# Design review: a minibinder against FlgC

The target is the flagellar biosynthesis protein FlgC from Alphaproteobacteria.

Target sequence: MNGISTSLSGLLAASTRANTAANNIVNAYNTSFPLGGDTSTAALRSTRAYVPQKVINSSGRNGGVIATKVPVNPASFSLYSPNDPASNSNGFVDIPNVDPAIEFSELIKAKQAYKTNAAVIRTLSETEETALDIIK

Starting binder: NRELDRILEIVEFLFEEKEKEFDKVKEKEDELKKLGDGYPDYIEILEKAKEEVKEFIKLKLELYEFIKEKKDR

Predicted complex (target, then binder):
Amino acid sequence: MNGISTSLSGLLAASTRANTAANNIVNAYNTSFPLGGDTSTAALRSTRAYVPQKVINSSGRNGGVIATKVPVNPASFSLYSPNDPASNSNGFVDIPNVDPAIEFSELIKAKQAYKTNAAVIRTLSETEETALDIIK
Amino acid sequence: NRELDRILEIVEFLFEEKEKEFDKVKEKEDELKKLGDGYPDYIEILEKAKEEVKEFIKLKLELYEFIKEKKDR
């Protein structure tokens, strides 16, 4: 496996991680009506709880990295918030299982990973160009 | 040059991904600011996240332009 292919997979993974983190941050306080486990009723009421995602890195066939999004479990917690319009008769809402500060730190890590892989791509593309000039 | 074509294809794809996440973060930030709610720590994180996503998009553009210029030589 050459370093270019590994670094390209790293770019794709970093982008997936950044997008995932940003989406979790945006939805961190999107409270929803608690349904007590009856998900068919939730669909009928058209009130949908946000299901946070996390990224799992795995080895790709080319020896690089594949980033896969999987749902966070548990997806939400029960929160007493009686003044929330989404609260039930007991005053509870479901709030997504997201810590915005942790997600922000993930966004920064993804950016740094992108920079690192981009630097490798730049260097290897220049090295390959120089080798071709030598052959001529 | 086959390697440069492959690199260009992937970096072009990454650059052409929609800036959907930036728009979502900006819309949420604007929503919370209009409400004047009590989430100052969350609003601060949204502001910082917006700037990070913007910088990330710039990094994608810079790499795309770098590789495209090399290919066009």
């Amino acid at each position: 496996m050459n370093g270019i292919s590994t670094s390209l997979s790293g770019l794709l993974a970093a982008s997936t991680r950044a997008n995932t983190a940003a989406n979790n941050i945006v939805n961190a306080y999107n409270t929803s009506f608690p349904l007590g486990g009856d998900t068919s009723t939730a669909a009928l009421r058209s009130t949908r709880a946000y299901v946070p995602q996390k990224v799992i890195n795995s080895s790709g066939r080319n020896g690089g990295v594949i980033a896969t999004k999987v749902p966070v479990n548990p997806a939400s917690f029960s929160l007493y918030s009686p003044n929330d319009p989404a609260s039930n008769s007991n005053g509870f809402v479901d709030i997504p299982n997201v810590d915005p500060a942790i997600e922000f730190s993930e966004l920064i890590k993804a950016k740094q990973a992108y920079k690192t892989n981009a630097a490798v791509i730049r260097t290897l593309s220049e090295t390959e160009e120089t080798a071709l000039d030598i052959i001529k | 040059n086959r390697e440069l074509d492959r690199i260009l294809e992937i970096v072009e794809f990454l650059f052409e991904e929609k800036e959907k996440e930036f728009d979502k973060v900006k819309e949420k930030e604007d929503e919370l600011k209009k409400l004047g709610d009590g989430y100052p720590d969350y609003i601060e994180i949204l502001e910082k996240a917006k700037e990070e996503v913007k910088e990330f998009i710039k990094l994608k553009l810079e790499l795309y332009e770098f590789i495209k210029e090399k290919k066009d030589r």

All structures here are computed, and every effect on binding is a prediction drawn from them rather than a measurement.

## 1. Positions 49 and 62

Changing the binder's alanine 49 to glycine and glutamate 62 to tryptophan, both in its second helix, was predicted to impair binding. Trp62 packed against target Arg122, which glutamate had only grazed, but Gly49 lost a faint contact with target Ile25. Glycine may also have loosened the helix. The starting design was retained.

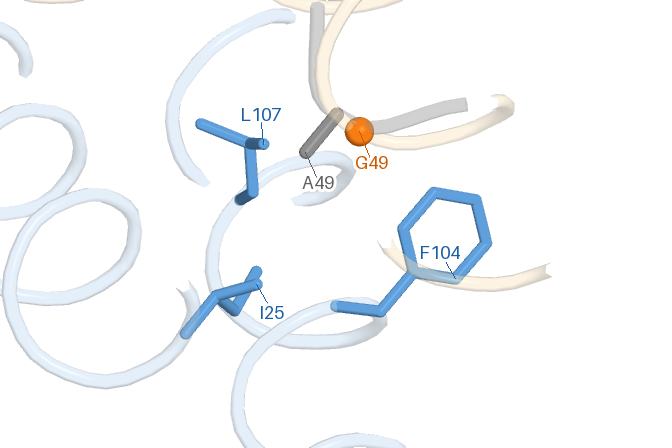
Alanine 49 to glycine near Ile25, Phe104 and Leu107, with the old side chain gray, the new one orange and target residues blue. In every panel, a dashed line is a polar contact in that particular model; a bond that most other predictions lack is treated as absent in the text.

## 2. Positions 46 and 62

With leucine 46 to glutamate and glutamate 62 to aspartate, predicted affinity fell. Both positions still only brushed the target, but the binder shifted and its first helix lost contacts with target Ile4 and Leu12. A charge beside the target's nonpolar Ile25 may have been unwelcome. Neither edit was kept.

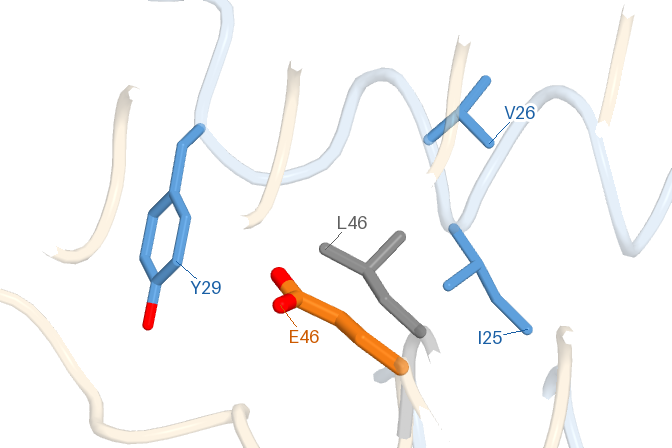
Leucine 46 to glutamate, with target Ile25, Val26 and Tyr29.

## 3. Positions 24 and 53

Lysine 24 to glutamate, in the first helix, and valine 53 to phenylalanine were together computed to be favorable. Valine had packed only against target Leu107, whereas the ring also reached Ala18, Asn19 and Ala22, plausibly filling space over the small alanines. Glu24 gave up a hydrogen bond to target Asn23. Both edits were carried forward.

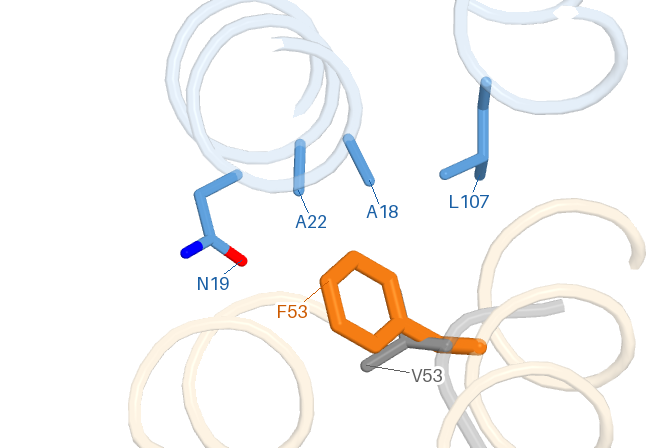
Valine 53 to phenylalanine, with target Ala18, Asn19, Ala22 and Leu107.

## 4. Positions 14 and 52

Predicted affinity fell sharply with leucine 14 to glutamine and glutamate 52 to phenylalanine. Gln14 traded packing on target Leu11 and Leu12 for hydrogen bonds to Tyr114 and the Leu11 backbone. Phe52 lost the salt bridge to target Lys111 and contact with Phe104 and Ile108. Either mismatch could explain the drop, and both edits were discarded.

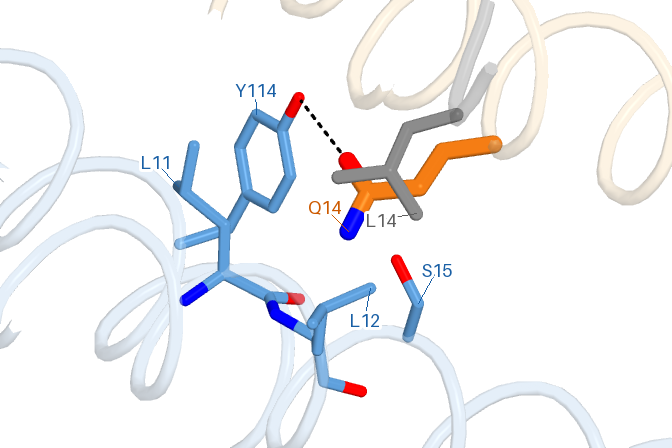
Leucine 14 to glutamine, with target Leu11, Leu12, Ser15 and Tyr114.

## 5. Positions 21 and 24

The next step, glutamate 21 to leucine with glutamate 24 to arginine, was predicted to impair binding. Leu21 stayed against target Asn19 but left Ala22, while Arg24 exchanged packing on target Val26 for a hydrogen bond to Asn23. That bond apparently did not repay the lost packing, and the pair was dropped.

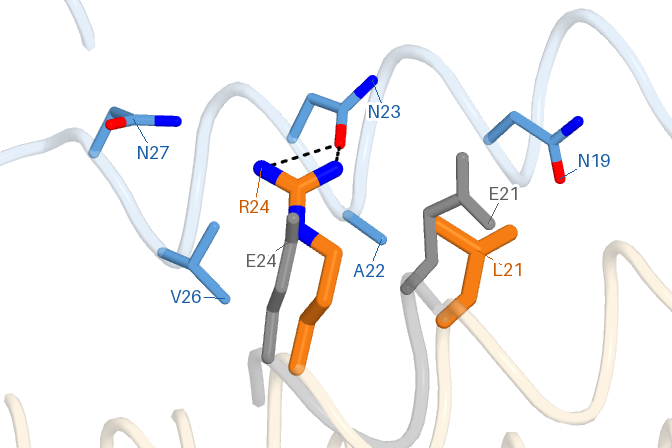
Glutamate 21 to leucine and glutamate 24 to arginine, with target Asn19, Ala22, Asn23 and Val26.

## 6. Positions 10 and 42

Isoleucine 10 to tryptophan and tyrosine 42 to phenylalanine were computed to be strongly unfavorable and were set aside. Both new residues kept their packing partners. Without the tyrosine hydroxyl, however, position 42 lost its hydrogen bonds to the target backbone at Ile25 and Val26. This was a likely cost, although tryptophan's bulk may have contributed.

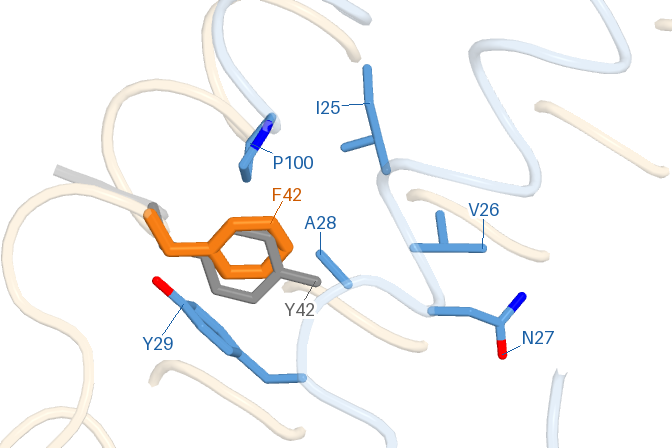
Tyrosine 42 to phenylalanine, with target Ile25, Val26, Ala28, Tyr29 and Pro100.

## 7. Positions 42 and 66

Tyrosine 42 to tryptophan, paired with phenylalanine 66 to glutamine, lowered predicted affinity. Trp42 still hydrogen-bonded to the target's Ile25 backbone, but lost the Val26 bond and its packing on Ile25, suggesting a poorer fit. Gln66 kept target Arg122 but lost Glu126. Neither edit was adopted.

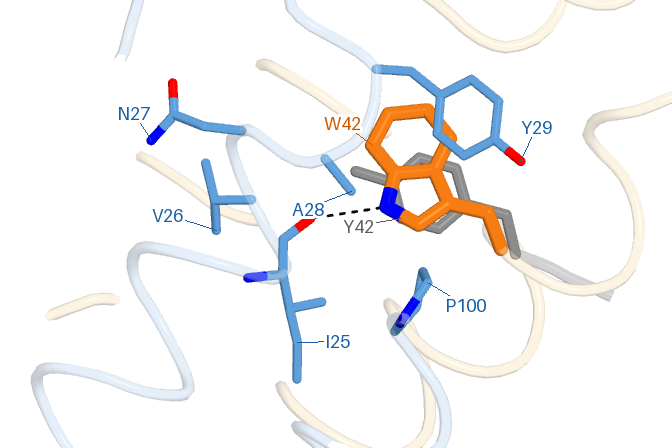
Tyrosine 42 to tryptophan, with target Ile25, Val26, Ala28, Tyr29 and Pro100.

## 8. Positions 45 and 70

Isoleucine 45 to tryptophan and lysine 70 to asparagine were predicted to impair binding. Trp45 added contact with target Phe104, but the binder's nearby Tyr42 lost its bond to the target's Ile25 backbone, perhaps through crowding. Asn70 hydrogen-bonded to target Ser125, giving up lysine's packing and its salt bridge to Glu129. Both were discarded.

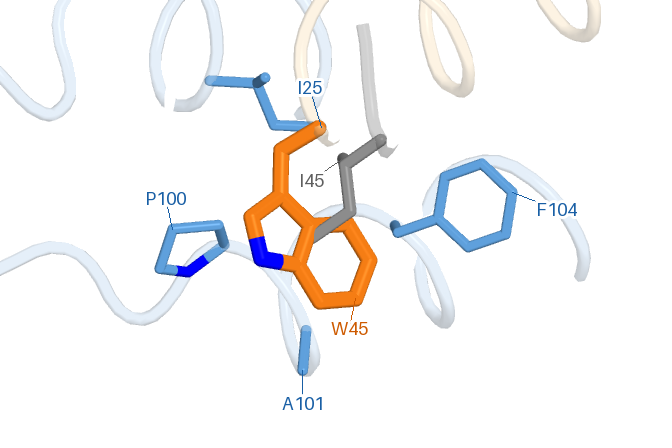
Isoleucine 45 to tryptophan, with target Ile25, Pro100, Ala101 and Phe104.

## 9. Positions 37 and 62

Aspartate 37 to serine, in the connecting loop, and glutamate 62 to lysine were computed to be unfavorable and went no further. Position 37 had no lasting target contact in either form, and position 62 still only skimmed target Arg122. These contacts do not explain the result, though lysine near arginine could be repulsive.

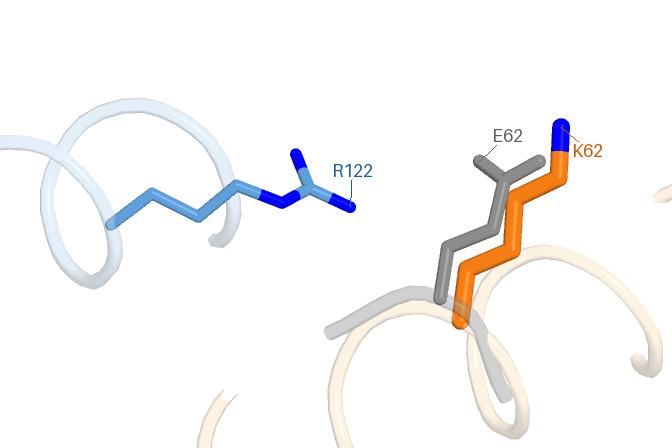
Glutamate 62 to lysine, with target Arg122.

## 10. Positions 21 and 48

After glutamate 21 to serine and lysine 48 to alanine, predicted affinity fell. Ser21 hydrogen-bonded to target Asn19 but no longer packed on it or Ala22, while Ala48 still touched target Phe104. The smaller side chains probably covered less surface. The best design so far was unchanged.

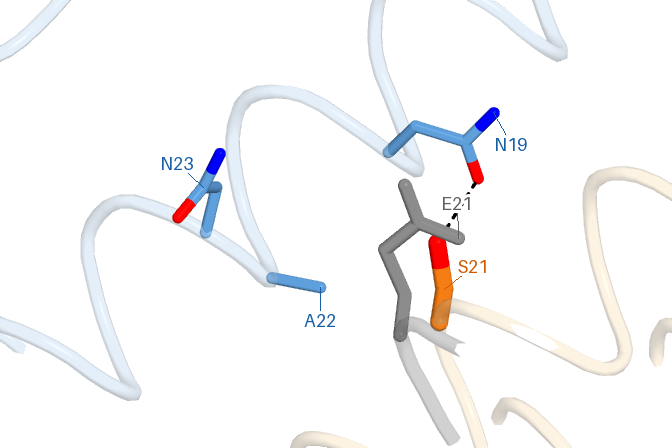
Glutamate 21 to serine, with target Asn19, Ala22 and Asn23.

## 11. Positions 60 and 70

Lysine 60 to leucine and lysine 70 to leucine were predicted to improve binding. Leu60 kept packing on target Tyr114, and Leu70 on Ser125, Glu126 and Glu129, although the hydrogen bond to Ser15 and the salt bridge to Glu129 disappeared. Leucine may have offered similar packing without the cost of shielding a charge from water. Both edits joined the best design so far.

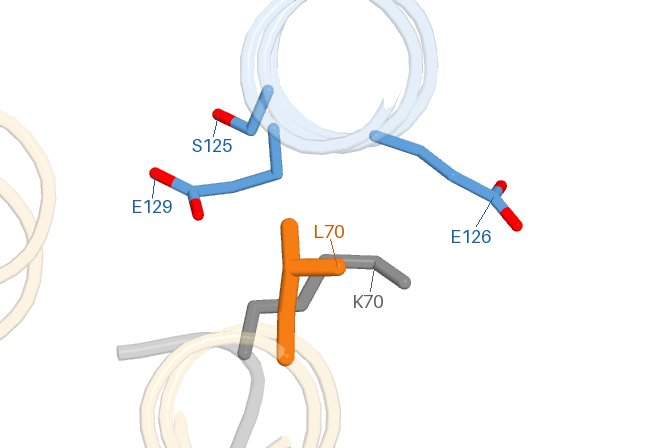
Lysine 70 to leucine, with target Ser125, Glu126 and Glu129.

## 12. Positions 56 and 59

Phenylalanine 56 to tyrosine and leucine 59 to phenylalanine left predicted affinity about level. Tyr56 kept the same target partners, Ala18, Lys111 and Tyr114. Phe59 added contact with Lys111, but the binder's Glu52 stopped packing there, a possible offset. The edits were not retained.

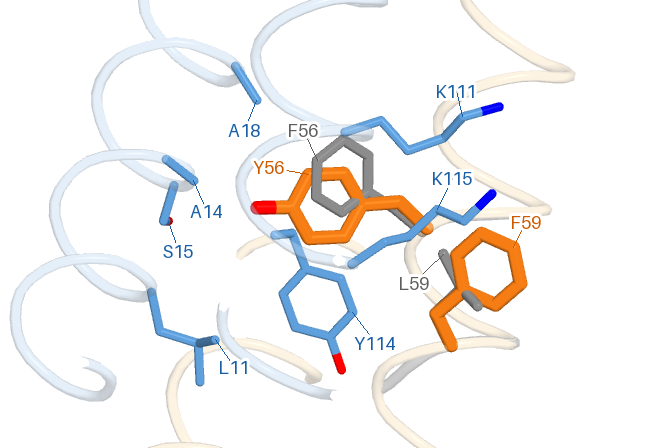
Phenylalanine 56 to tyrosine and leucine 59 to phenylalanine, with target Ala18, Lys111, Tyr114 and Lys115.

## 13. Positions 21 and 24

Predicted affinity rose with glutamate 21 to aspartate and glutamate 24 to leucine. Glu21 had only packed on target Asn19, whereas Asp21 also hydrogen-bonded to it and reached Ala22. Leu24 lay against target Ala22, Asn23 and Val26, where glutamate had made only glancing contact. A short polar group beside a nonpolar one seemed to suit this mixed surface, and both were carried forward.

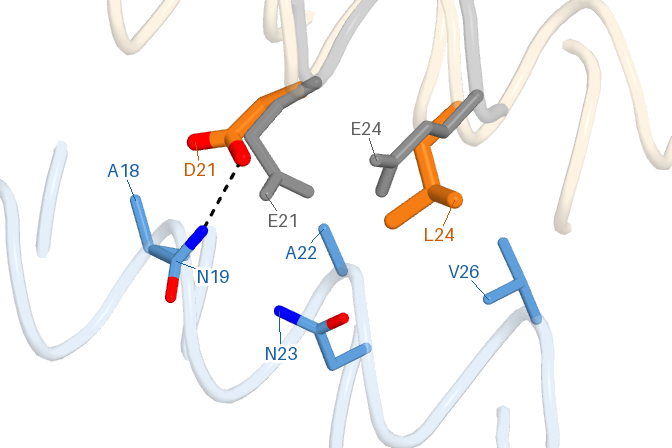
Glutamate 21 to aspartate and glutamate 24 to leucine, with target Asn19, Ala22, Asn23 and Val26.

## 14. Positions 53 and 56

Phenylalanine 53 to tryptophan with phenylalanine 56 to leucine was computed to be unfavorable. Trp53 gained no new partners. Leu56 held target Lys111 and Tyr114 but lost Ala18, Leu107 and Ala110, suggesting that it was too small to span the site. Both phenylalanines stayed.

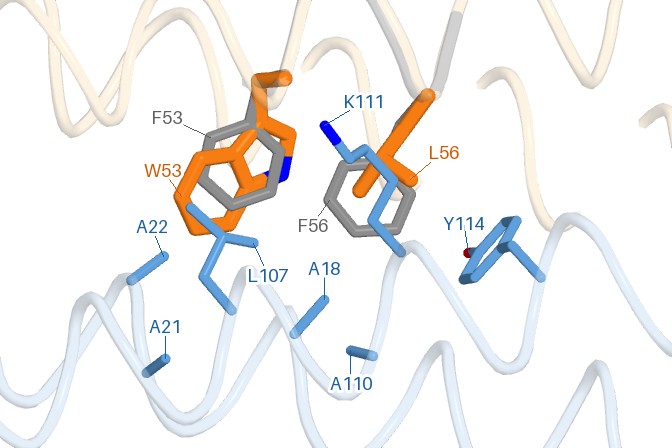
Phenylalanine 53 to tryptophan and phenylalanine 56 to leucine, with target Ala18, Ala22, Leu107, Ala110, Lys111 and Tyr114.

## 15. Positions 2 and 10

Arginine 2 to lysine and isoleucine 10 to methionine were computed to be roughly neutral and were not kept. Position 2 had no persistent target contact either way. Met10 held target Leu8 but released Leu12, apparently at little cost.

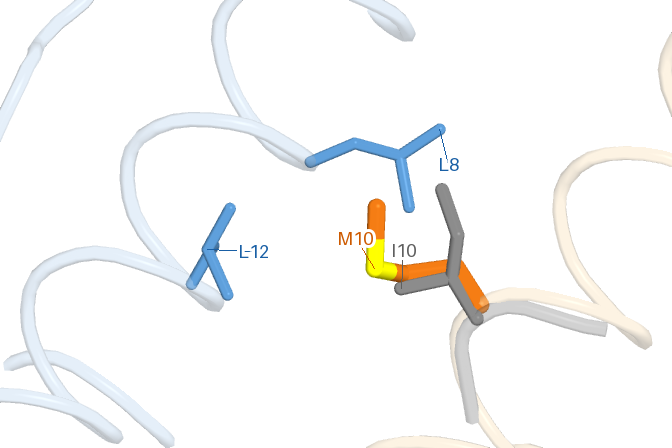
Isoleucine 10 to methionine, with target Leu8 and Leu12.

## 16. Positions 6 and 67

Arginine 6 to glutamine and isoleucine 67 to glutamine were predicted to impair binding severely. The hydrogen bond from Arg6 to target Ser5 vanished, as did the light contact of Ile67 with target Ile121 and Ser125. These losses seem small for the effect, so Ile67 may also have supported the binder's fold. Both edits were dropped.

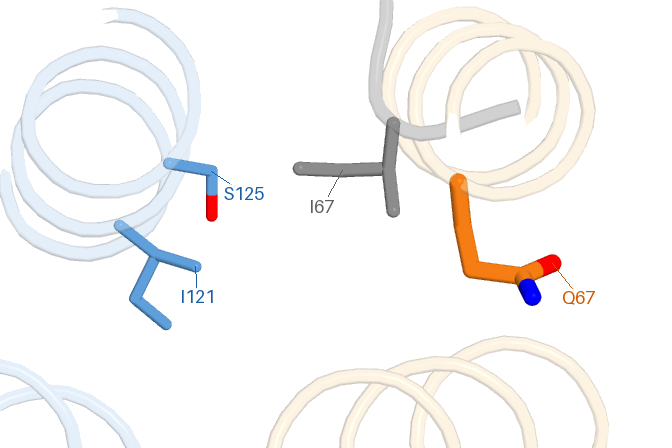
Isoleucine 67 to glutamine, with target Ile121 and Ser125.

## 17. Positions 3 and 10

Predicted affinity barely moved with glutamate 3 to aspartate and isoleucine 10 to phenylalanine. Asp3 still placed a negative charge near target Glu128. Phe10 added contact with target Leu11, perhaps offset as binder Ile7 and Leu14 lost target Leu8 and Leu12, respectively. The best design so far stood.

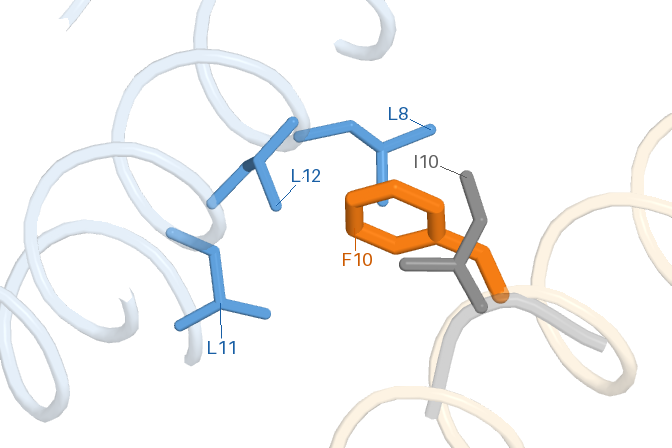
Isoleucine 10 to phenylalanine, with target Leu8, Leu11 and Leu12.

## 18. Positions 49 and 63

Alanine 49 to glycine and leucine 63 to isoleucine were computed to be highly unfavorable. Ile63 kept target Ala118 but lost Ile121 and Arg122, perhaps because branching nearer the backbone changed its reach. Gly49 again lost touch with target Ile25 and may have shared the blame. Neither was kept.

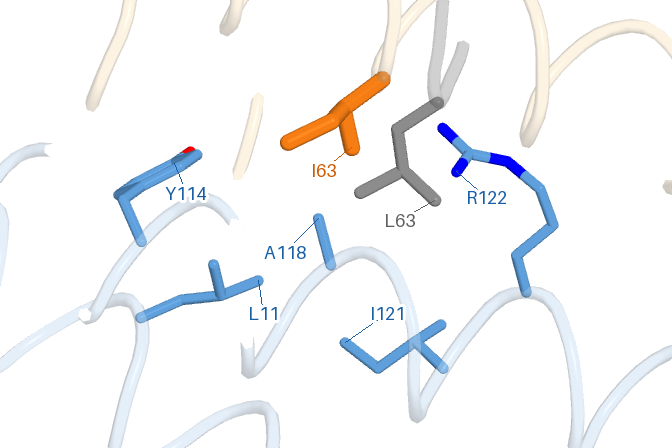
Leucine 63 to isoleucine, with target Ala118, Ile121 and Arg122.

## 19. Positions 4 and 53

Leucine 4 to isoleucine and phenylalanine 53 to leucine made little difference to predicted affinity and were not adopted. Position 4 remained marginal, brushing target Glu129. Leu53 kept target Leu107 but lost Ala18 and Ala22, while binder Lys18 gained contact with Ala18. The ring therefore appeared dispensable in this setting.

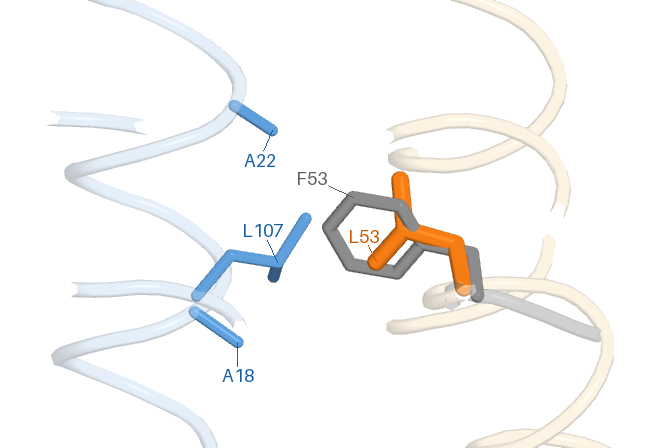
Phenylalanine 53 to leucine, with target Ala18, Ala22 and Leu107.

## What FlgC wants from a binder

The best design overall came from step 13. It carried Asp21, Leu24, Phe53, Leu60 and Leu70, had a confidently modeled interface, and was predicted to bind far better than the start.

Final binder: NRELDRILEIVEFLFEEKEKDFDLVKEKEDELKKLGDGYPDYIEILEKAKEEFKEFIKLLLELYEFIKELKDR

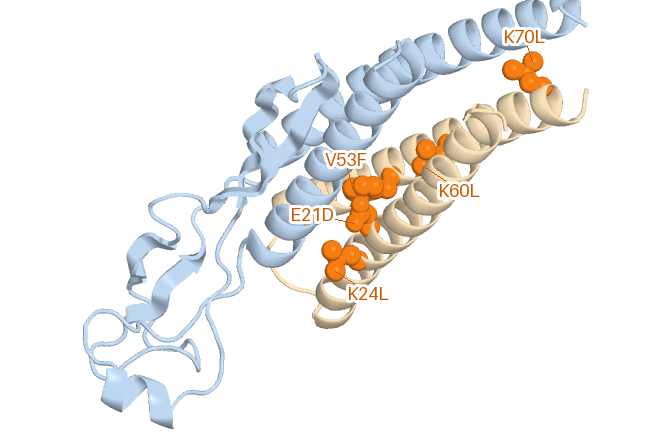
The final complex, with the target pale blue, the binder pale orange and side chains that differ from the start as orange spheres.

Because edits came in pairs, individual preferences remain inferences. The predictions favor nonpolar packing along both binder helices. On the first, Leu14 covered target Leu11 and Leu12, and Leu24 met Val26. On the second, they favor phenylalanine or leucine at 53 against target Leu107, an aromatic ring at 56 between Ala18 and Tyr114, and leucine at 60, 63 and 70. Position 10 tolerated methionine and phenylalanine.

The favored polar contacts were specific: binder Tyr42 to the target backbone at Ile25 and Val26, Glu52 to target Lys111, Asp21 to target Asn19, and possibly Arg6 to target Ser5.

The predictions argue against glycine at binder position 49, glutamine at 14 or 67, isoleucine at 63, and replacing Tyr42 or Glu62. Above all, they discourage trading packing for a hydrogen bond, a trade that repeatedly accompanied lower predicted affinity.